The chemical problem at this site was to satisfy charged and greasy surfaces together. The target, an archaeal MPN domain-containing protein, presented a group of glutamates alongside a tryptophan, a tyrosine and some valines. Covering nonpolar side chains is generally favorable, but taking water away from a carboxylate is costly unless the binder supplies a charge or hydrogen bond in return.

Target sequence: MSRRKVWGIEREVLEMINQASRRTHPLEFVAAMRAEEGVIYELVLLPGSISSEGSATFPSFNLPIDLSIVGSVHSHPGPSNEPSEADLHLFSSYGSTHIITCVPYDMSSWRCYDRQGRPVELQVV

Starting nanobody (VHH): QLQLVESGGGLVQAGGSMRLSCAASRNIGTDMMGWHRQAPGKQRELVAKIFGRRTRYADSVKGRFTISRDNTKNTVYLQMNSLKVEDTAVYYCAALSGRTREWYWGQGTQVTVSS

Predicted starting complex, target first:
Amino acid sequence: MSRRKVWGIEREVLEMINQASRRTHPLEFVAAMRAEEGVIYELVLLPGSISSEGSATFPSFNLPIDLSIVGSVHSHPGPSNEPSEADLHLFSSYGSTHIITCVPYDMSSWRCYDRQGRPVELQVV
Amino acid sequence: QLQLVESGGGLVQAGGSMRLSCAASRNIGTDMMGWHRQAPGKQRELVAKIFGRRTRYADSVKGRFTISRDNTKNTVYLQMNSLKVEDTAVYYCAALSGRTREWYWGQGTQVTVSS
Repeated sequence: MSRRKVWGIEREVLEMINQASRRTHPLEFVAAMRAEEGVIYELVLLPGSISSEGSATFPSFNLPIDLSIVGSVHSHPGPSNEPSEADLHLFSSYGSTHIITCVPYDMSSWRCYDRQGRPVELQVV
Repeated sequence: QLQLVESGGGLVQAGGSMRLSCAASRNIGTDMMGWHRQAPGKQRELVAKIFGRRTRYADSVKGRFTISRDNTKNTVYLQMNSLKVEDTAVYYCAALSGRTREWYWGQGTQVTVSS
């Protein structure tokens, strides 16, 4: 049974990402993302996630074995949603779909990236 | 093409109930279906949506409205209970095709809630 490539994200998930990111600012918010039929619909908060000033670690070893999890999301406490070198390492090591949001944490603040760190378009649904 | 036709709107007193229907011209089992509304002078807003078995609701209607789908009839419903004057709007059925990634809209049906 083939899994559908991620093509969309529910608006409610983006709102939750940005709300959580604003709440944790200036610490980074980190979560995994769950998709169904190519649409991201849920955030999965991870045990052992560490939010610290300017640094957050994605603890991939704590992820459940769950084929619906498609990648990661995290926030930057500054105005750039461009991936750092560490972000690119995470993207290459885990999942197919990754989101970064940044200040001011609104519907224009996010970008999606593939495993190689290339920007991809997601339709907000 | 996907055509959507809403029905069931009309005049209802506050506190009342109403059910809207949206007939689709093809199978909608793989589409995201939804109801949106637009009150005079306001932007169109999401009321409820359904994708697979999952549903989501605007905060203003949670607990009062229920979206459902009957794929054997290619029909989506909006059951509206405990209606308020603020629910007065034109209600639009919408579908987002998973294949084309395009939105399709019905013509809308007026719901008017009187006090």

All structures and binding outcomes here were computed, and none was checked by experiment. Numbering runs sequentially along each chain, without an antibody scheme. Each candidate was made from the incumbent, meaning the best design at that point, and compared with it. Changes were always to the binder.

## Candidate 1: R56->N

In CDR2, R56 lay against target E10 and E12, formed salt bridges with them, and hydrogen-bonded to the backbone of target Y41. Under R56->N, the predicted interface became weaker, and the starting design stayed. Asparagine offered only a hydrogen bond to E12, probably because a short, neutral amide could replace neither arginine's reach nor its charge.

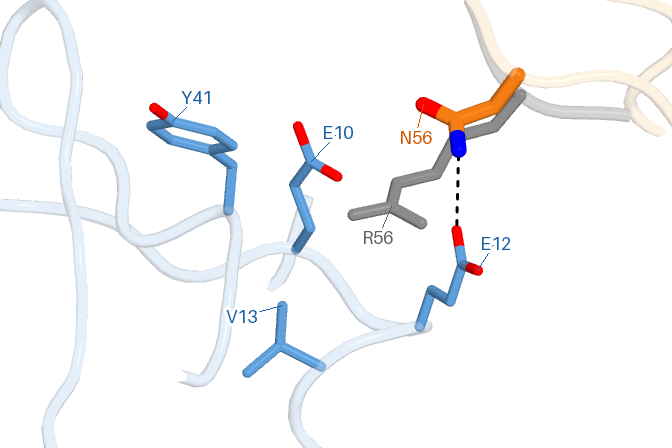
R56->N, with the old side chain in gray, the new one in orange, and target E10, E12, V13 and Y41 in blue. Only one of the repeated predictions is pictured each time, with dashes for its possible hydrogen bonds; some don't hold up in repeat predictions, and the text doesn't count them.

## Candidate 2: F51->Y

F51, also in CDR2, rested on target E37 and V39. F51->Y left predicted affinity about where it was and was not kept. Tyrosine preserved that packing and added a hydrogen bond to the E37 backbone. The bond may only have repaid the cost of taking the hydroxyl out of water.

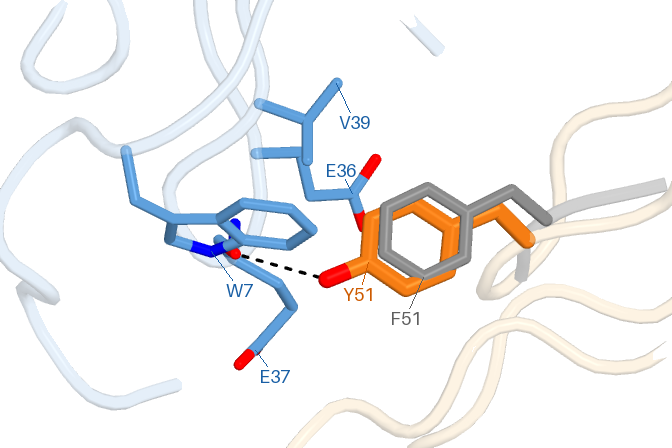
F51->Y beside target W7, E36, E37 and V39.

## Candidate 3: R56->Q

Glutamine, a longer amide than asparagine, replaced the arginine that engaged target E10, E12 and Y41. What R56->Q did to modelled binding was weaken it greatly, and it was discarded. The binder could not be placed reliably, so there were no new contacts to read. Losing a positive charge beside the glutamates was a plausible cause, though it did not explain why glutamine fared worse than asparagine.

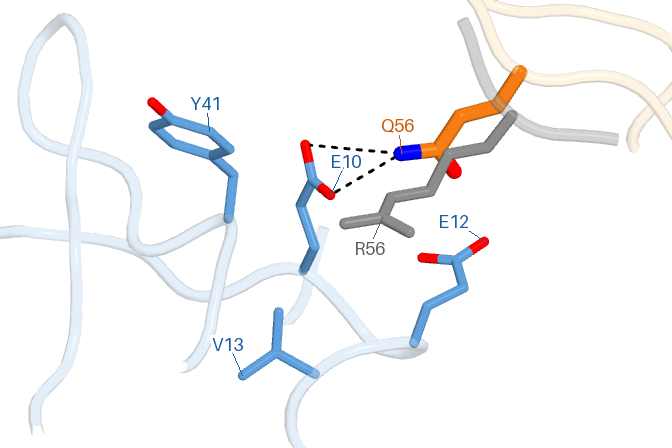
R56->Q with target E10, E12, V13 and Y41.

## Candidate 4: R56->Y

This change put an aromatic ring where arginine had paired with target E10 and E12. Under R56->Y, predicted binding was worse, and the incumbent stood. No dependable arrangement of the complex emerged. Tyrosine has bulk and can donate a hydrogen bond, so the result suggested that these were insufficient without the charge.

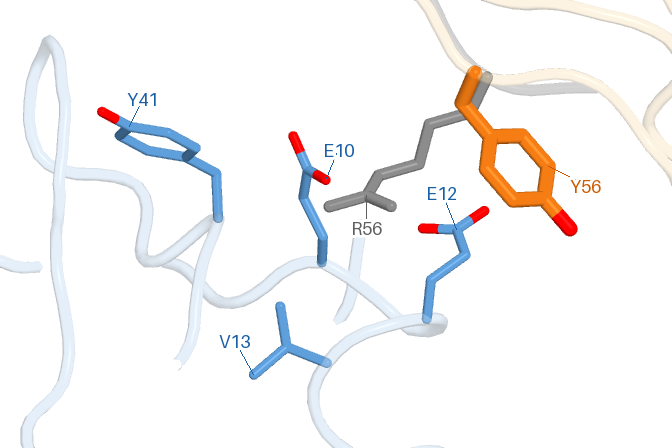
R56->Y near target E10, E12, V13 and Y41.

## Candidate 5: R54->H

R54 in CDR2 made salt bridges with target E10 and E36 and leaned on target Y41. The R54->H variant, modelled with the target, seemed no different as a binder and was not adopted. Histidine stayed against Y41 and hydrogen-bonded to E10. Those contacts apparently sufficed, which suggested that the salt bridges of R54 mattered less than those of R56.

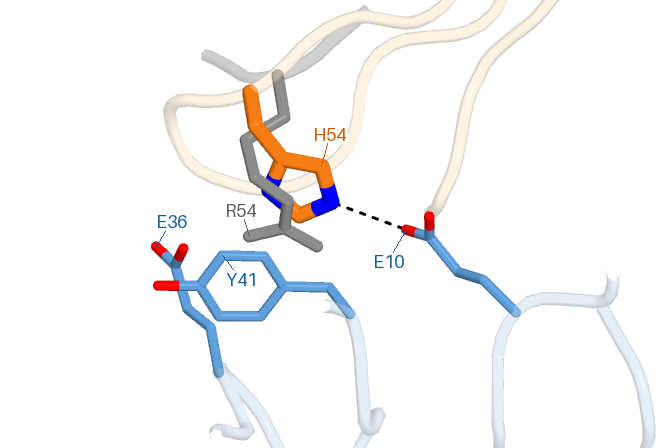
R54->H among target E10, E36 and Y41.

## Candidate 6: L96->T

L96 in CDR3 made nonpolar contact with target W7 and V125. Under L96->T, the computed interface became stronger, and this candidate became the incumbent.

Threonine sat against target Q123 and hydrogen-bonded to it. Elsewhere, binder F51 reached target W7, binder W103 met target V125, and the backbone of binder S97 bonded to target R4. Binder R101 gave up its contact with W7 and its backbone bond to Q123. The smaller, polar residue may have helped both by finding a partner and by letting its neighbors settle differently.

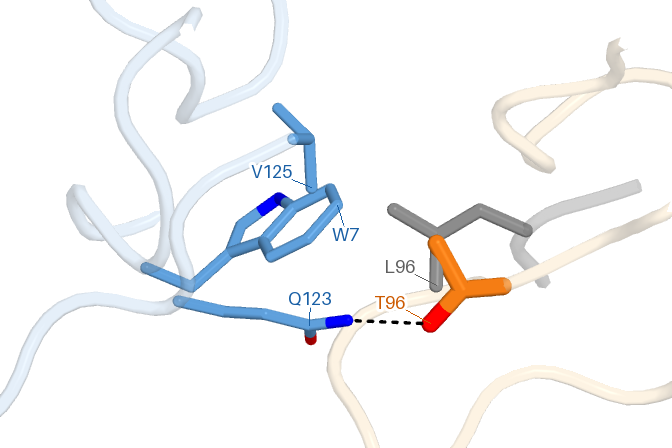
L96->T with target W7, Q123 and V125.

## Candidate 7: M32->Y, K49->N and G98->V

M32 in CDR1 touched target V125. K49 in CDR2 also lay against V125, bonded to its backbone and paired with target E12, while G98 in CDR3 only grazed target W7 and Q123. Together, M32->Y, K49->N and G98->V sharply weakened predicted affinity and were dropped. The model gave no trustworthy placement. Lost lysine charge or crowding by the larger residues could have been responsible, but no single change could be blamed.

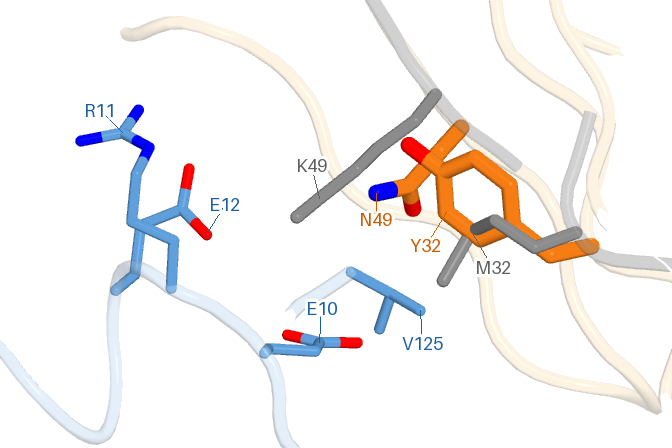
K49->N and M32->Y beside target E10, R11, E12 and V125.

## Candidate 8: T30->W, K49->V and R56->K

T30 in CDR1 just brushed target R4, whereas K49 held target E12 and V125, and R56 held target E10, E12 and Y41. What T30->W, K49->V and R56->K did to predicted binding was weaken it severely, so none was retained. The geometry of the complex was too uncertain to interpret. Disturbing K49 and R56 together probably undermined recognition of the glutamates, although the bulky tryptophan could also have contributed.

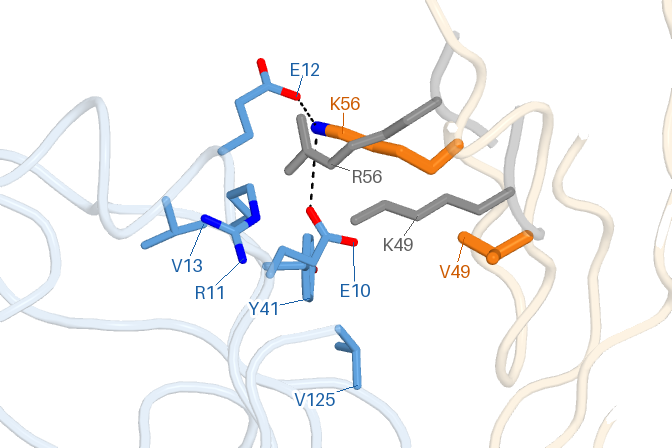
R56->K and K49->V with target E10, R11, E12, V13, Y41 and V125.

## Candidate 9: S97->Y

S97 in CDR3 bonded to target R4 through its backbone. Under S97->Y, modelled binding was worse, and serine stayed. Tyrosine found no lasting partner. Binder K49 and F51 gained contact with target E10, but F51 left target W7 and E37, and binder R54 lost its salt bridge to target E36. The large ring seemed to have shifted the fit well beyond its own loop.

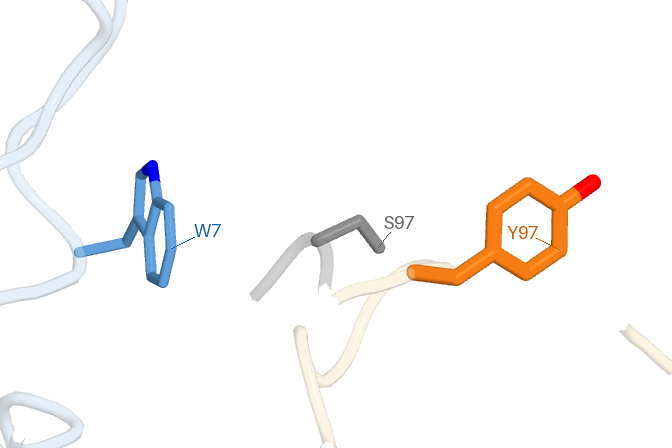
S97->Y near target W7.

## Candidate 10: T30->V

T30 had only a glancing contact with target R4, and valine kept its branched shape while swapping the hydroxyl for a methyl. The T30->V variant, modelled in the complex, appeared to be a stronger binder and took over as incumbent.

V30 itself made no persistent contact, but neighboring D31 now formed a salt bridge with target R4 and lay against target W7. Binder S97 lost its bond to R4, and binder R54 traded its salt bridge with target E36 for packing. The benefit was probably indirect, arising from how CDR1 presented D31.

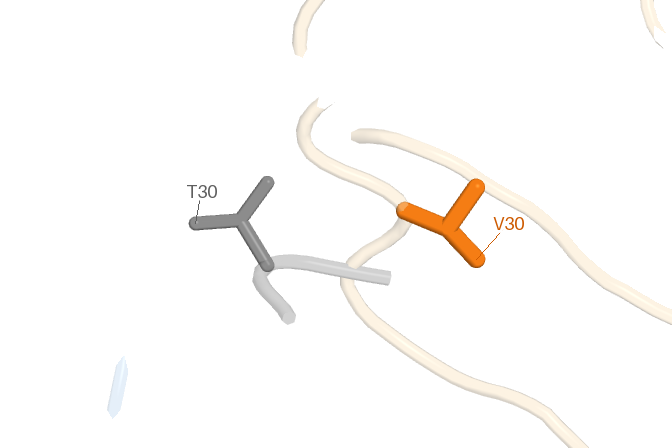
T30->V, with the old binder laid onto the new pose and no target residue close enough to draw.

## Candidate 11: R101->Y

In this incumbent, R101 in CDR3 hydrogen-bonded to the backbone of target E121. Under R101->Y, the predicted interface became weaker, and the change was set aside. Tyrosine settled against target W7 and Q123 without making that bond. The added packing apparently did not make up for arginine's long polar reach.

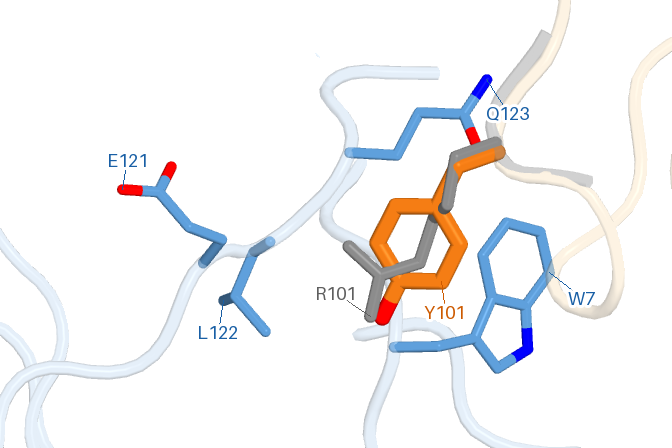
R101->Y beside target W7, E121, L122 and Q123.

## Candidate 12: G98->L

G98 skimmed target R4 and W7. G98->L lowered computed affinity, so glycine remained. Leucine did lie against W7, and new contacts appeared elsewhere, including binder T96 with target V125. However, binder R56 stopped packing against target E10, and binder R101 lost its bond to target E121. Making room for a side chain may have displaced more useful interactions or strained a loop shape that suited glycine.

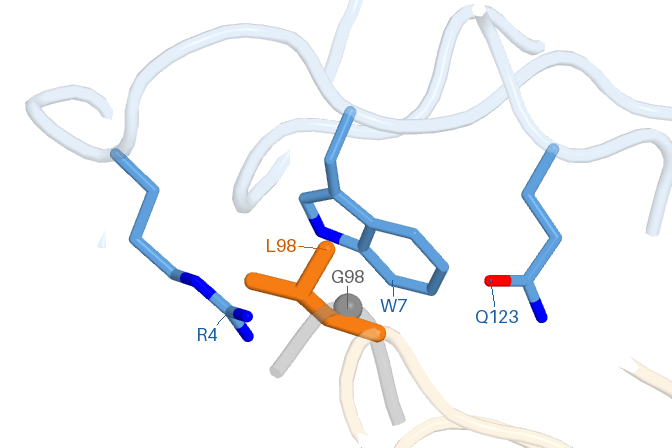
G98->L with target R4, W7 and Q123.

## Candidate 13: D31->L

D31 in CDR1 paired with target R4 and rested on target W7. What D31->L did to expected binding was weaken it greatly, and aspartate was retained. Leucine held neither partner, and a restored salt bridge between binder R54 and target E36 did not compensate. Since leucine is roughly similar in shape, the carboxylate was probably what secured this edge of the interface.

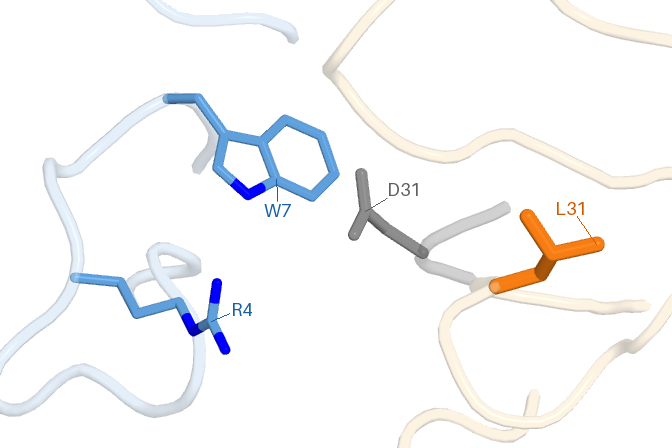
D31->L near target R4 and W7.

## Candidate 14: F51->R

By now, F51 lay across target E10, V39 and Y41. Under F51->R, predicted binding was essentially unaffected, and the incumbent stayed. Arginine kept the V39 contact, formed a salt bridge with E10 and bonded to the backbone of target E36. Binder R54 gained polar contacts with E36 and Y41 but lost packing against E36, as binder R56 did against E10. The gains and losses seemed to cancel.

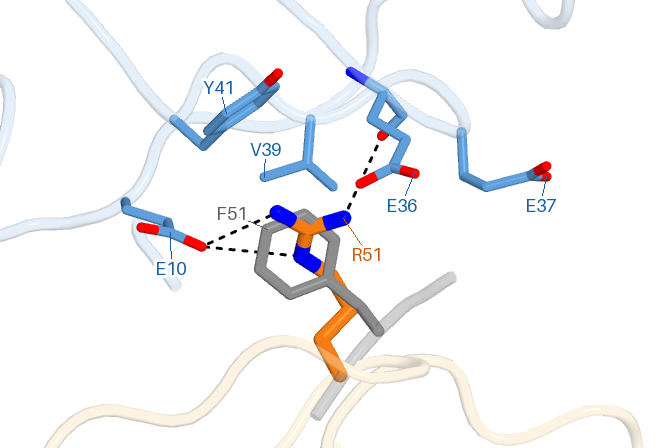
F51->R among target E10, E36, E37, V39 and Y41.

## Candidate 15: F51->L, R56->V and G98->L

F51 covered target E10, V39 and Y41, R56 engaged target E10, E12 and Y41, and G98 scarcely met target R4 and W7. The variant with F51->L, R56->V and G98->L, modelled with the target, looked a much weaker binder and was rejected.

L51 touched target E37 and V39, and L98 touched W7, but V56 hardly reached E10. Binder R101 again lost its bond to target E121. Replacing R56 and introducing L98 had each been unfavorable alone, so both probably contributed, while the effect of L51 could not be separated.

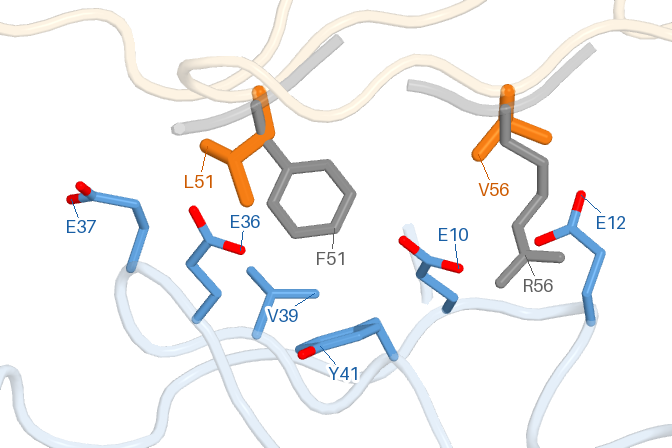
F51->L and R56->V with target E10, E12, E36, E37, V39 and Y41.

## Candidate 16: R56->K

This change preserved the positive charge with which R56 engaged target E10 and E12, but removed the guanidinium group near the backbone of target Y41. Under R56->K, the modelled interface became weaker, and arginine stayed.

Lysine paired with E10 and lay against E12, but the E12 salt bridge and the Y41 bond were gone. Binder R54 also came away from target E36. Charge alone seemed insufficient, probably because a broad, flat guanidinium can span partners that a compact ammonium cannot.

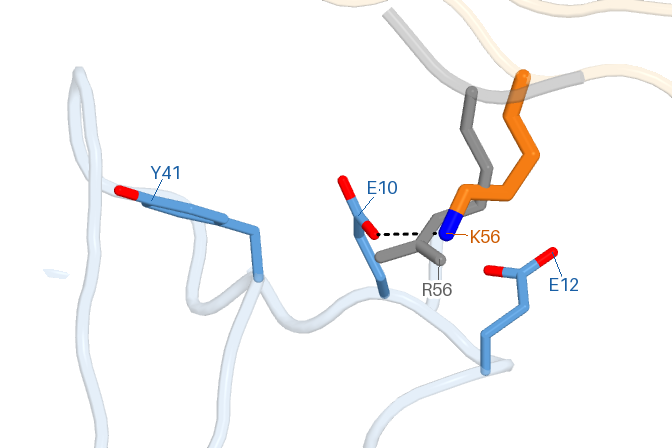
R56->K beside target E10, E12 and Y41.

## Candidate 17: G29->P, F51->Y and R53->T

G29 in CDR1 had no regular target contact, and F51 rested on target E10, V39 and Y41. R53 in CDR2 held target E36 through a salt bridge and a hydrogen bond from its own backbone. Together, G29->P, F51->Y and R53->T improved predicted affinity, and all were carried into the new incumbent.

Y51 hydrogen-bonded to E10 while lying against E10 and V39. T53 kept the backbone bond to E36 and replaced the salt bridge with packing and a side-chain hydrogen bond. P29 made no stable contact, though it may have stiffened CDR1. Credit belonged to the set, since F51->Y alone had been neutral in an earlier background and the other changes were never isolated.

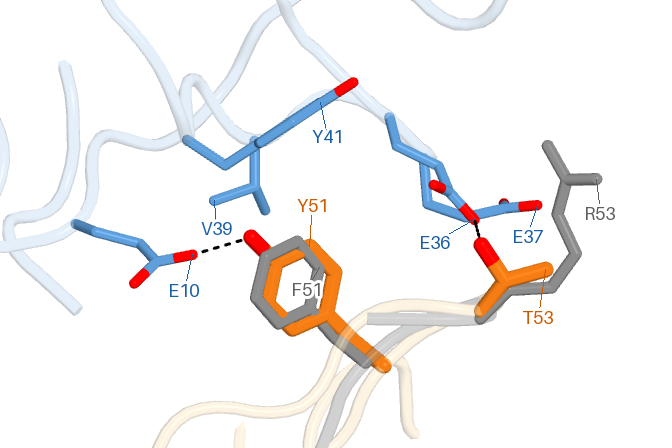
F51->Y and R53->T among target E10, E36, E37, V39 and Y41.

## Candidate 18: R56->K

In the revised CDR2, R56 still bridged target E10 and E12 and bonded to the backbone of target Y41. What R56->K did to predicted binding here was weaken it, and it was not kept. Lysine again managed only a salt bridge with E10 and packing against E12, while binder K49 lost its own salt bridge to E10. The repeat supported the inference that arginine's geometry mattered.

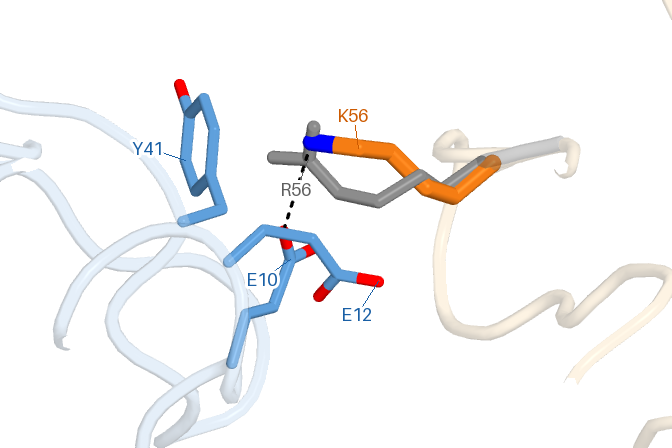
R56->K with target E10, E12 and Y41.

## What the predictions favored

The best design was candidate 17, which carried G29->P, T30->V, F51->Y, R53->T and L96->T. It was predicted to bind far better than the starting nanobody, and its interface was modelled with confidence.

Final sequence: QLQLVESGGGLVQAGGSMRLSCAASRNIPVDMMGWHRQAPGKQRELVAKIYGTRTRYADSVKGRFTISRDNTKNTVYLQMNSLKVEDTAVYYCAATSGRTREWYWGQGTQVTVSS

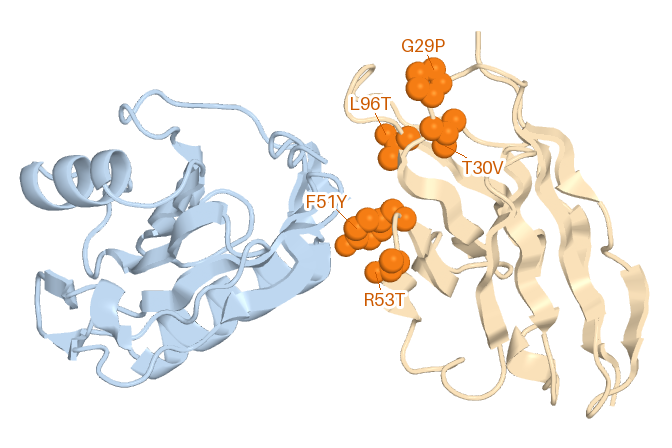
The whole final complex, with the target in pale blue, the binder in pale orange, and side chains that differ from the start as orange spheres.

Most consistently, the predictions favored arginine at binder position 56, spanning target E10, E12 and the Y41 backbone. Binder K49 joined it at those glutamates and bonded to the backbone of target V125, although it was never changed alone. At the other edge, the preference was for an acidic residue, binder D31, against target R4 and W7, with valine next to it at position 30.

In CDR3, the models favored a small polar threonine at 96 for target Q123 and W7, and arginine at 101 to reach the backbone of target E121. Binder M32 and W103 supplied nonpolar cover for target V125. Binder positions 51 and 54 were more tolerant, with the neutral replacements preserving packing on target V39 and Y41 respectively. Y51 facing target E10 and T53 facing target E36 were favored as a set with P29.

The changes to avoid, by these predictions, were replacing R56 even with lysine, making D31 nonpolar, trading R101 for tyrosine, and putting bulky side chains at binder positions 97 or 98.